A nanobody against Bifidobacterium RecX

The target was the Bifidobacterium regulatory protein RecX, possibly one domain of it: MRLLDAADRPSGALRDRLIDKGYDDETVAAVVDRLIEVGLVDDESYAQSAVRYCVGRLMGYRGAVMELARKGVDRPLAERVCDEARMSGVFEDAAWELGRRSAAKTQGMDPKVRKRRFWSSGGRKGHDAETLRAVAHELFD

The starting binder was a 113-residue nanobody: QVQLVESGGGLVQPGRSLRLSCAASGYTISDSNMAWYRQAPGKQRELVASITRRGKTNYADSVKGRFTISRDNGKNTVYLQMNSLKPEDTAVYYCNVAFLGYWGQGTQVTVSS

Co-folded model of the target and the binder:
């Protein structure tokens, strides 16, 4: 395993890769612990960067937690970082931006169609229903 | 390019108040959500308070009712008013443009008899 590959992923993804290459659990744990100790693997920094990526794609809280998990961030860390992002308002901002883009794209369409398309898009991106209701009420009612 | 400079920390007795300031340079804060974090020795960094560009605030349960975040866009500065301070509030406090990835050196707050 090249160390440059280790720097590009969280500890869980690195562990899985080493197991797939045939190393035993004790060897994998020792390697992963060493890389964390010397700063080559930093799960919190990775998770924060991954949330920034998700917000840039206008994802909501649930979408971001699922994406971090898919990238190999352990669930408690993914939830904590996404909870902090939610508290900071970035997911709400993403939902409003999604709504503004949807409104611009569907201008002139039947109001019920516009609202349904926005709602479907917001649901796919993992935004919470209360936030989607507020955006839909302001931009499509 | 972006610099965030925290100030206003110090040693205070329980029950007293402090006001922290975060002056930004190289970035105009009016376009962003701002946050304060803290990290006590041996603990993970935690979000304390946030304020959106439109002024909506959120607080950690441990500080709700005691701390107030505010912004002065004209001075490019964010504040944290900390009232009724407790020993548990002892930490280094950092401000952050929400998820921008830049952190200052922080300002120490110590609440002790």
């Amino acid at each position: 395993m090249r160390l440059l590959d280790a720097a590009d992923r969280p500890s869980g993804a690195l562990r899985d890769r080493l197991i797939d290459k045939g190393y035993d659990d004790e060897t994998v744990a020792a390697v992963v612990d060493r890389l964390i100790e010397v700063g080559l693997v930093d799960d919190e920094s990775y998770a924060q960067s991954a949330v920034r990526y998700c917000v840039g794609r206008l994802m909501g809280y649930r979408g971001a937690v699922m994406e971090l998990a898919r990238k190999g961030v352990d669930r408690p860390l993914a939830e904590r970082v996404c909870d902090e992002a939610r508290m900071s308002g970035v997911f709400e901002d993403a939902a409003w931006e999604l709504g503004r883009r949807s409104a611009a794209k569907t201008q002139g369409m039947d109001p019920k169609v516009r609202k349904r398309r926005f709602w479907s898009s917001g649901g796919r991106k993992g935004h919470d229903a209360e936030t989607l209701r507020a955006v839909a009420h302001e931009l499509f009612d | 390019q972006v610099q965030l400079v925290e100030s206003g920390g110090g040693l205070v007795q329980p029950g007293r108040s402090l006001r922290l300031s975060c002056a930004a340079s190289g970035y105009t804060i009016s376009d962003s959500n701002m946050a304060w974090y803290r990290q006590a020795p041996g603990k993970q960094r935690e979000l304390v308070a946030s304020i959106t560009r439109r002024g909506k605030t959120n607080y950690a349960d441990s500080v709700k009712g005691r701390f107030t975040i505010s912004r002065d866009n004209g001075k490019n500065t964010v504040y944290l008013q900390m009232n009724s301070l407790k020993p548990e509030d002892t930490a280094v406090y950092y401000c952050n443009v929400a998820f921008l990835g830049y952190w200052g050196q922080g300002t120490q707050v110590t609440v002790s008899s």

Every structure and binding effect here was calculated, and none was measured. Numbering runs sequentially along each chain, without an antibody scheme.

The site was mostly helical. On the target, Val51, Val81, Ala85 and Val90 offered nonpolar surface near Arg52, while the stretch from Glu84 to Asp93 offered acidic side chains and exposed backbone. The binder set Phe99 of CDR3 against the nonpolar patch, with CDR1 and CDR2 along that stretch. Each step was built on, and compared with, the best design so far, which we will call the reference.

Step 1. Changing Phe99 to Leu in CDR3 compromised predicted affinity. The ring had rested against the target's Gln48, Val51, Arg52, Val81, Glu84 and Ala85. Leucine is also nonpolar but smaller, and perhaps covered too little of that surface in this design. The variant had no reliable placement, so we kept the starting reference.

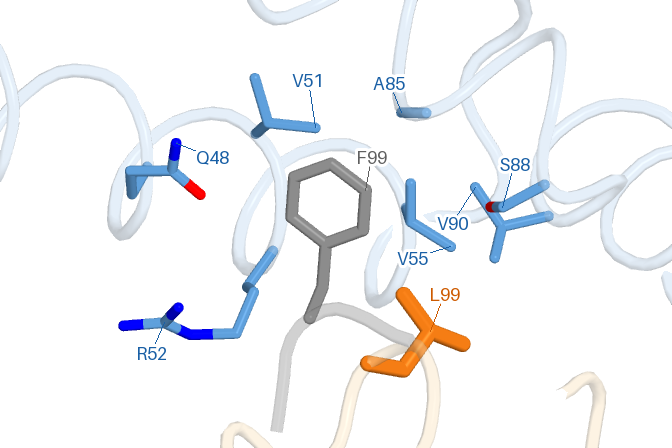
Phe99 to Leu near the target's Val51, Arg52 and Ala85, with the old side chain gray, the new one orange and target residues blue. Here and below, any dashes link polar atoms that lie close in one sampled model; only those that persist from model to model count as bonds in the text.

Step 2. For the Ala98 to Pro variant, also in CDR3, predicted affinity fell. Alanine had only grazed the target's Ser88 and Val90. Proline restricts the backbone, but without a dependable model of the complex we could not see what that did here. The change was set aside.

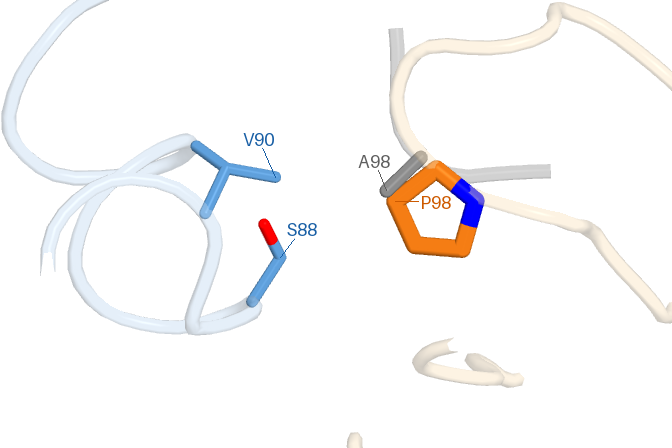
Ala98 to Pro beside the target's Ser88 and Val90.

Step 3. Upon changing Arg53 to Tyr, Asn58 to Trp and Tyr59 to Trp in CDR2, plus Phe99 to Trp, the complex was predicted to form far less readily. Asn58 had hydrogen-bonded to the backbone of the target's Met87, which Tyr59 only brushed. Bulky rings may have crowded that spot or the patch under Phe99, outweighing any relief from removing Arg53's charge near the target's Arg100. No clear pose emerged to single out a cause, and none of the changes was kept.

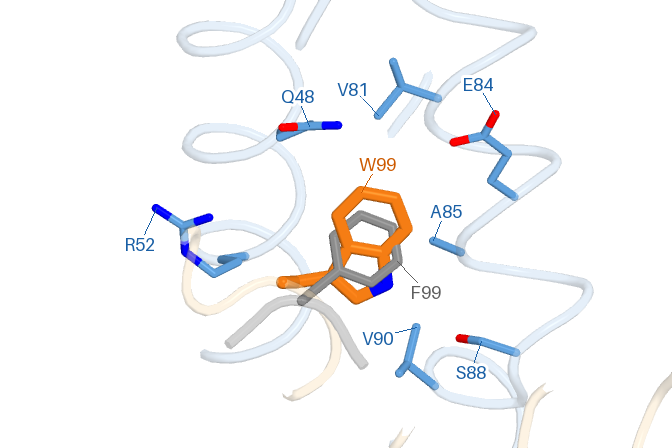
Phe99 to Trp among the target's Gln48, Arg52, Val81, Glu84 and Ala85.

Step 4. Changing Lys56 to Asn in CDR2 weakened predicted binding. Lysine had formed a salt bridge with the target's Glu92, which a short, neutral amide cannot do. The variant could not be placed with confidence, but the result suggested that a positive charge mattered here. Lysine stayed.

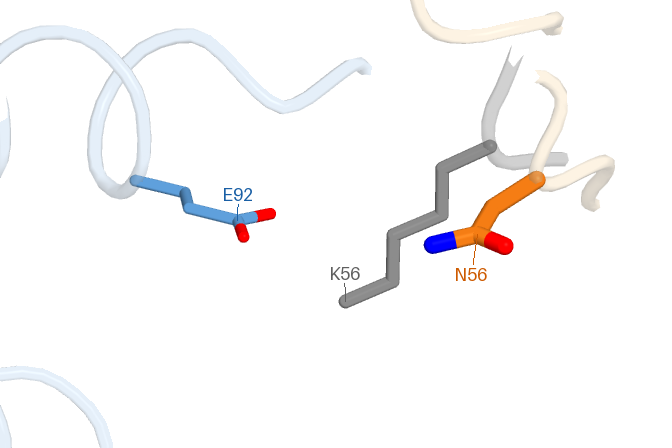
Lys56 to Asn opposite the target's Glu92.

Step 5. With Asn33 to Gln in CDR1, and Ser50 to Thr, Lys56 to Arg and Tyr59 to Phe in CDR2, predicted affinity fell sharply. Asn33 had hydrogen-bonded to the target's Asp93 and Ser88 backbone, and Ser50 to its Met87 backbone. Such bonds depend on exact reach, so even a little extra length or branching may have upset them. With no trustworthy pose and several changes at once, that remained a guess. We kept the reference.

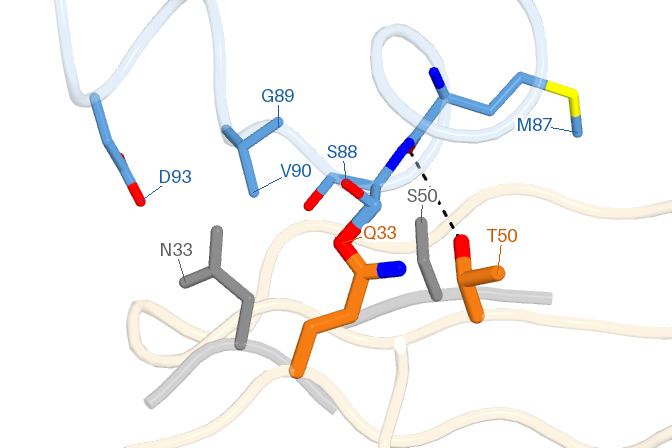
Asn33 to Gln and Ser50 to Thr along the target's Met87, Ser88, Gly89 and Asp93.

Step 6. Upon changing Arg53 to Ile and Lys56 to Arg in CDR2, with Ala98 to Pro and Gly101 to Asp in CDR3, the complex was predicted to form more readily. Ile53 made no lasting contact but removed a positive charge near the target's Arg100. Arg56 preserved the salt bridge to Glu92, Pro98 settled against Ser88, and Asp101 paired with Arg52, which glycine had hardly reached. The binder's Phe99 also shifted from Glu84 toward Val55. Better charge matching was a plausible reason, though no single change could take the credit. This became the reference, including the proline that had hurt on its own.

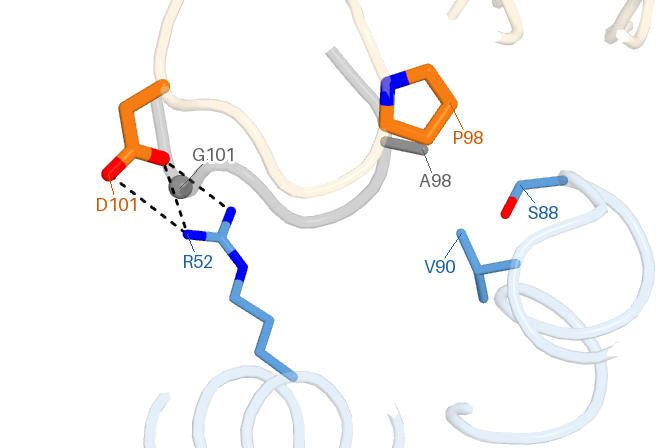
Ala98 to Pro and Gly101 to Asp with the target's Arg52, Ser88 and Val90.

Step 7. Changing Leu100 to Ser in CDR3 boosted predicted affinity. Leucine had no steady partner, and serine only skimmed the target's Arg52, while the binder's Asp101 lost its salt bridge to that residue. The contacts did not explain the gain. We carried Ser100 forward.

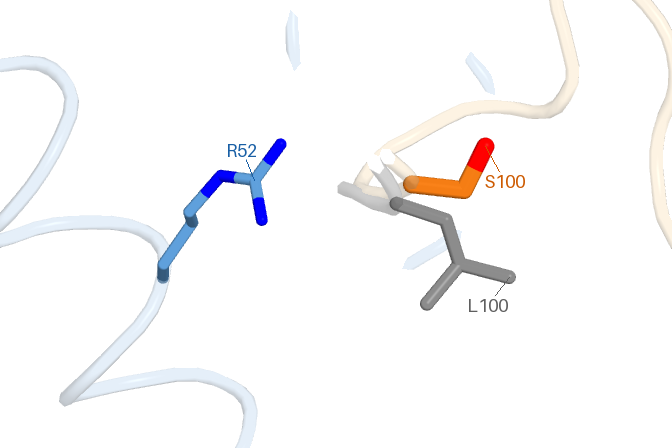
Leu100 to Ser near the target's Arg52.

Step 8. For the variant with Arg54 to Gly, Arg56 to Lys and Tyr59 to Lys in CDR2, plus Ser100 to Met, predicted affinity dropped steeply. Arg54 sat near the target's like-charged Arg100 but also lay against its Trp96, a contact glycine cannot supply. Lys56 could in principle still pair with Glu92, as it had at the start, and the other positions had been marginal. No convincing pose was found, the causes could not be separated, and the reference stood.

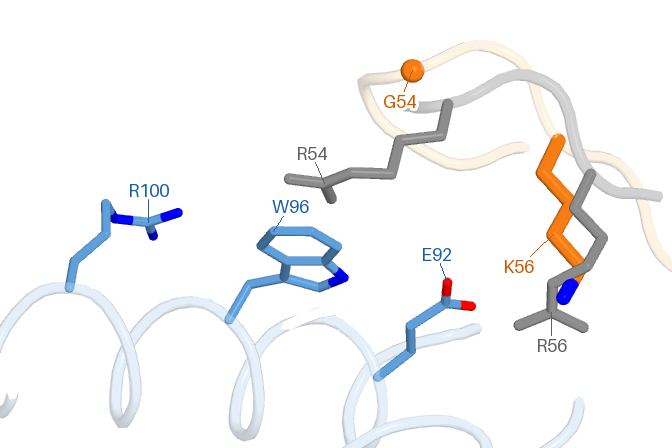
Arg54 to Gly and Arg56 to Lys facing the target's Glu92, Trp96 and Arg100.

Step 9. Upon changing Ser50 to Asn and Asn58 to Trp in CDR2, with Pro98 to Thr and Phe99 to Tyr, the complex was predicted to form much less readily. Ser50 and Asn58 had both bonded to the target's Met87 backbone, and larger residues may not have fitted there. Tyrosine also brought a hydroxyl to a largely nonpolar patch. The variant lacked a credible placement to test either idea, and we discarded it.

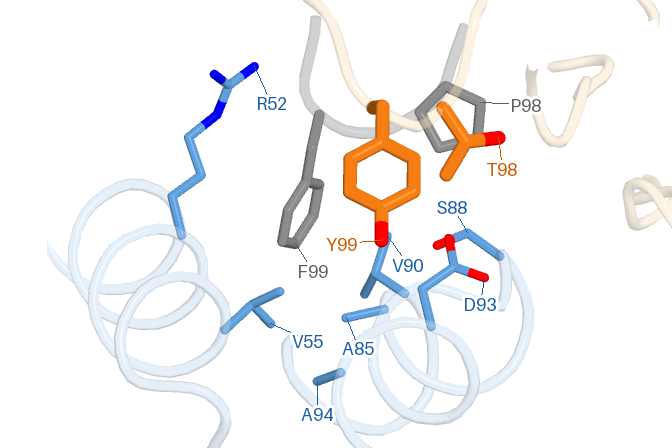
Phe99 to Tyr and Pro98 to Thr, overlaid on the reference's pose, near the target's Val55, Ala85, Ser88 and Val90.

Step 10. Changing Phe99 to Leu, now on the current reference, left predicted affinity about the same. Leucine kept contact with the target's Val51, Val55 and Val90 but gave up Arg52 and Ala85, while the binder's framework Tyr37 came to rest on Glu84. This change had hurt in step 1, so the revised interface perhaps depended less on the ring. With nothing gained, phenylalanine stayed.

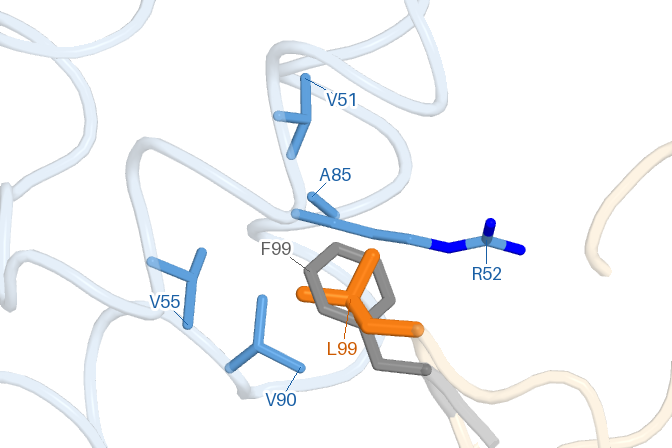
Phe99 to Leu against the target's Val51, Arg52, Val55, Ala85 and Val90.

Step 11. For the Asn33 to Ala variant in CDR1, predicted affinity rose greatly. Asparagine had hydrogen-bonded to the target's Asp93 and to the backbone of Ser88 and Gly89. Alanine bonded only to Asp93, through its own backbone. Elsewhere in the binder, Thr52 moved onto Gly89, and Tyr37 gained a hydrogen bond and packing with Glu84 as Leu47 let go of it. The smaller side chain probably let the surfaces seat better, and burying a polar amide can cost more than its bonds repay. This became the reference.

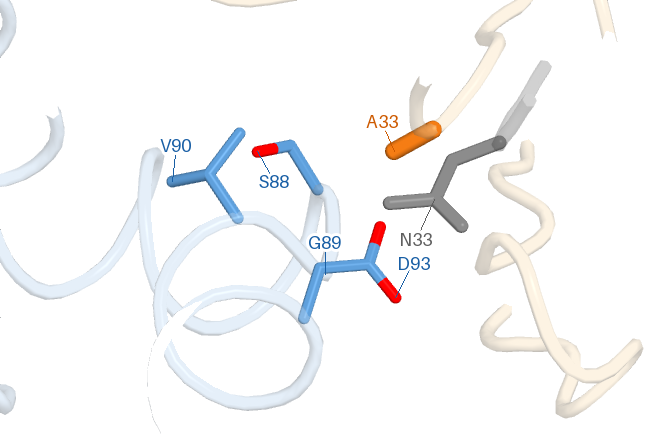
Asn33 to Ala beside the target's Ser88, Gly89, Val90 and Asp93.

Step 12. Upon changing Ser100 to Thr in CDR3, the complex was predicted to form about as readily. Both small polar residues merely brushed the target's Arg52, so the added methyl group apparently had little to do. A salt bridge that the reference made between the binder's Arg54 and the target's Glu138 disappeared without evident cost. We kept serine.

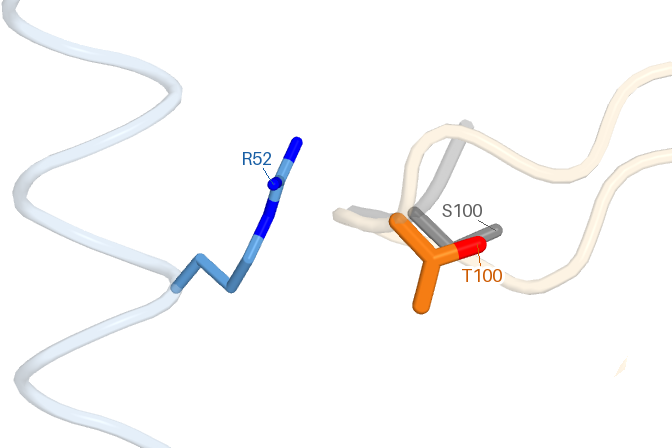
Ser100 to Thr near the target's Arg52.

Step 13. Changing Thr52 to Pro in CDR2 compromised predicted affinity. Threonine had fitted against the target's Gly89 and Glu92, whereas proline made only glancing contact with them and with Asp93. Losing that fit, perhaps through a more constrained backbone, was the likely cause. Threonine stayed.

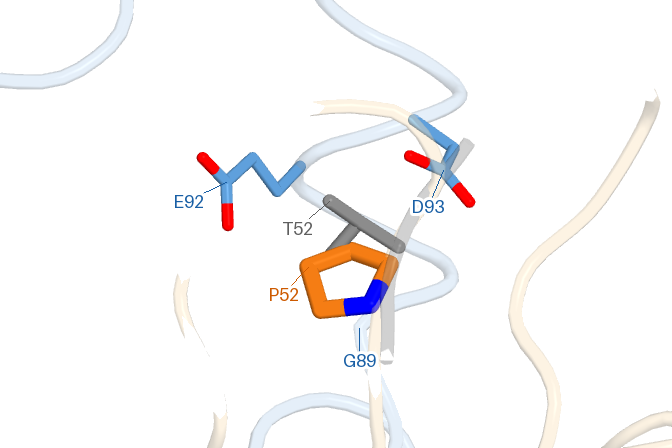
Thr52 to Pro facing the target's Gly89, Glu92 and Asp93.

Step 14. For the Pro98 to Thr variant in CDR3, predicted affinity fell. Threonine kept the contact with the target's Ser88 and added Val90, but the binder's Tyr37 lost its packing on Glu84, and Arg54 its bridge to Glu138. Proline may have held the loop in a shape that suited this version of the interface, though it had not helped the starting one. The reference stood.

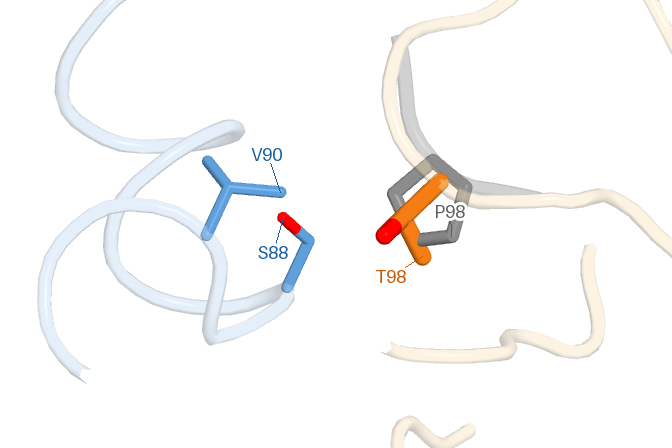
Pro98 to Thr beside the target's Ser88 and Val90.

Step 15. Upon changing Ala33 to Leu in CDR1, Ser50 to Gln in CDR2, and Phe99 to Tyr and Asp101 to Ser in CDR3, the complex was predicted to form far less readily. These changes enlarged small residues facing the target's Met87 to Asp93, made the ring more polar, and removed the charge that was again paired with Arg52. Any of them could have contributed, and no reliable pose was available to tell. None was kept.

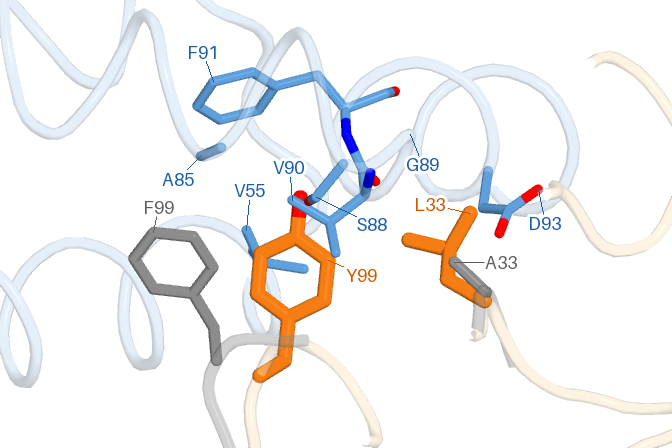
Phe99 to Tyr and Ala33 to Leu, overlaid on the reference's pose, near the target's Val55, Ala85, Ser88, Gly89 and Asp93.

Step 16. Changing Asn58 to Thr in CDR2 spared predicted affinity. Threonine still lay against the target's Met87 but lost the hydrogen bond to its backbone, suggesting that this bond was dispensable. With no advantage to the change, asparagine stayed.

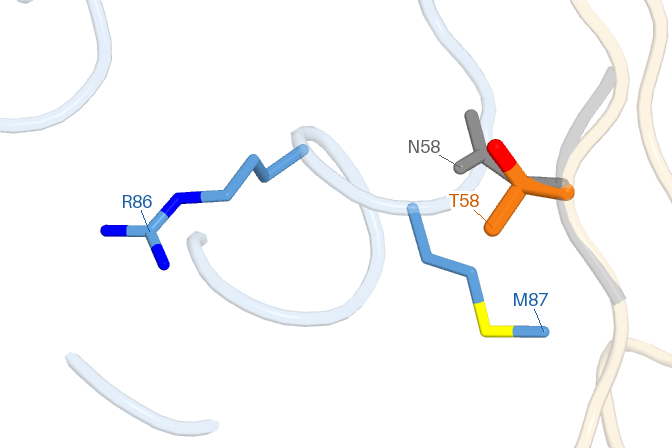
Asn58 to Thr next to the target's Arg86 and Met87.

The best design was the one from step 11, with a confidently modelled interface and far better predicted binding than the start. It carried Asn33 to Ala, Arg53 to Ile, Lys56 to Arg, Ala98 to Pro, Leu100 to Ser and Gly101 to Asp: QVQLVESGGGLVQPGRSLRLSCAASGYTISDSAMAWYRQAPGKQRELVASITIRGRTNYADSVKGRFTISRDNGKNTVYLQMNSLKPEDTAVYYCNVPFSDYWGQGTQVTVSS

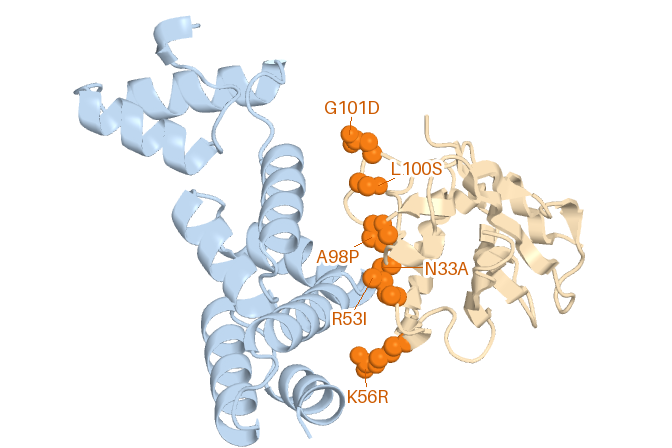
The final complex, with the target pale blue, the binder pale orange and the side chains that differ from the start as orange spheres.

What, then, did this target want? The predictions favored a close fit along its Glu84 to Asp93 stretch. That meant a small side chain at binder position 33, where alanine gave the largest gain from a single change, with Thr52 against Gly89 and Pro98 against Ser88, although proline suited only the later designs. Ser50 and a modestly sized residue at 58 met Met87, while framework Tyr37 and Leu47 met Glu84 and Met87, respectively.

The models also favored a nonpolar residue at binder position 99 for the patch around the target's Val51, with phenylalanine the safer choice, and a small polar residue at 100. Around the edges, they favored a long, positive side chain at 56 for Glu92. The best design also had neutral Ile53, Arg54 against Trp96 and Asp101 opposite Arg52, though none of these was tested alone.

The predictions argued against losing the charge at binder position 56 or putting proline at 52. Larger residues at 33, 50 and 58, and tyrosine or tryptophan at 99, also looked risky, but they appeared only among several simultaneous changes, so that warning was less certain.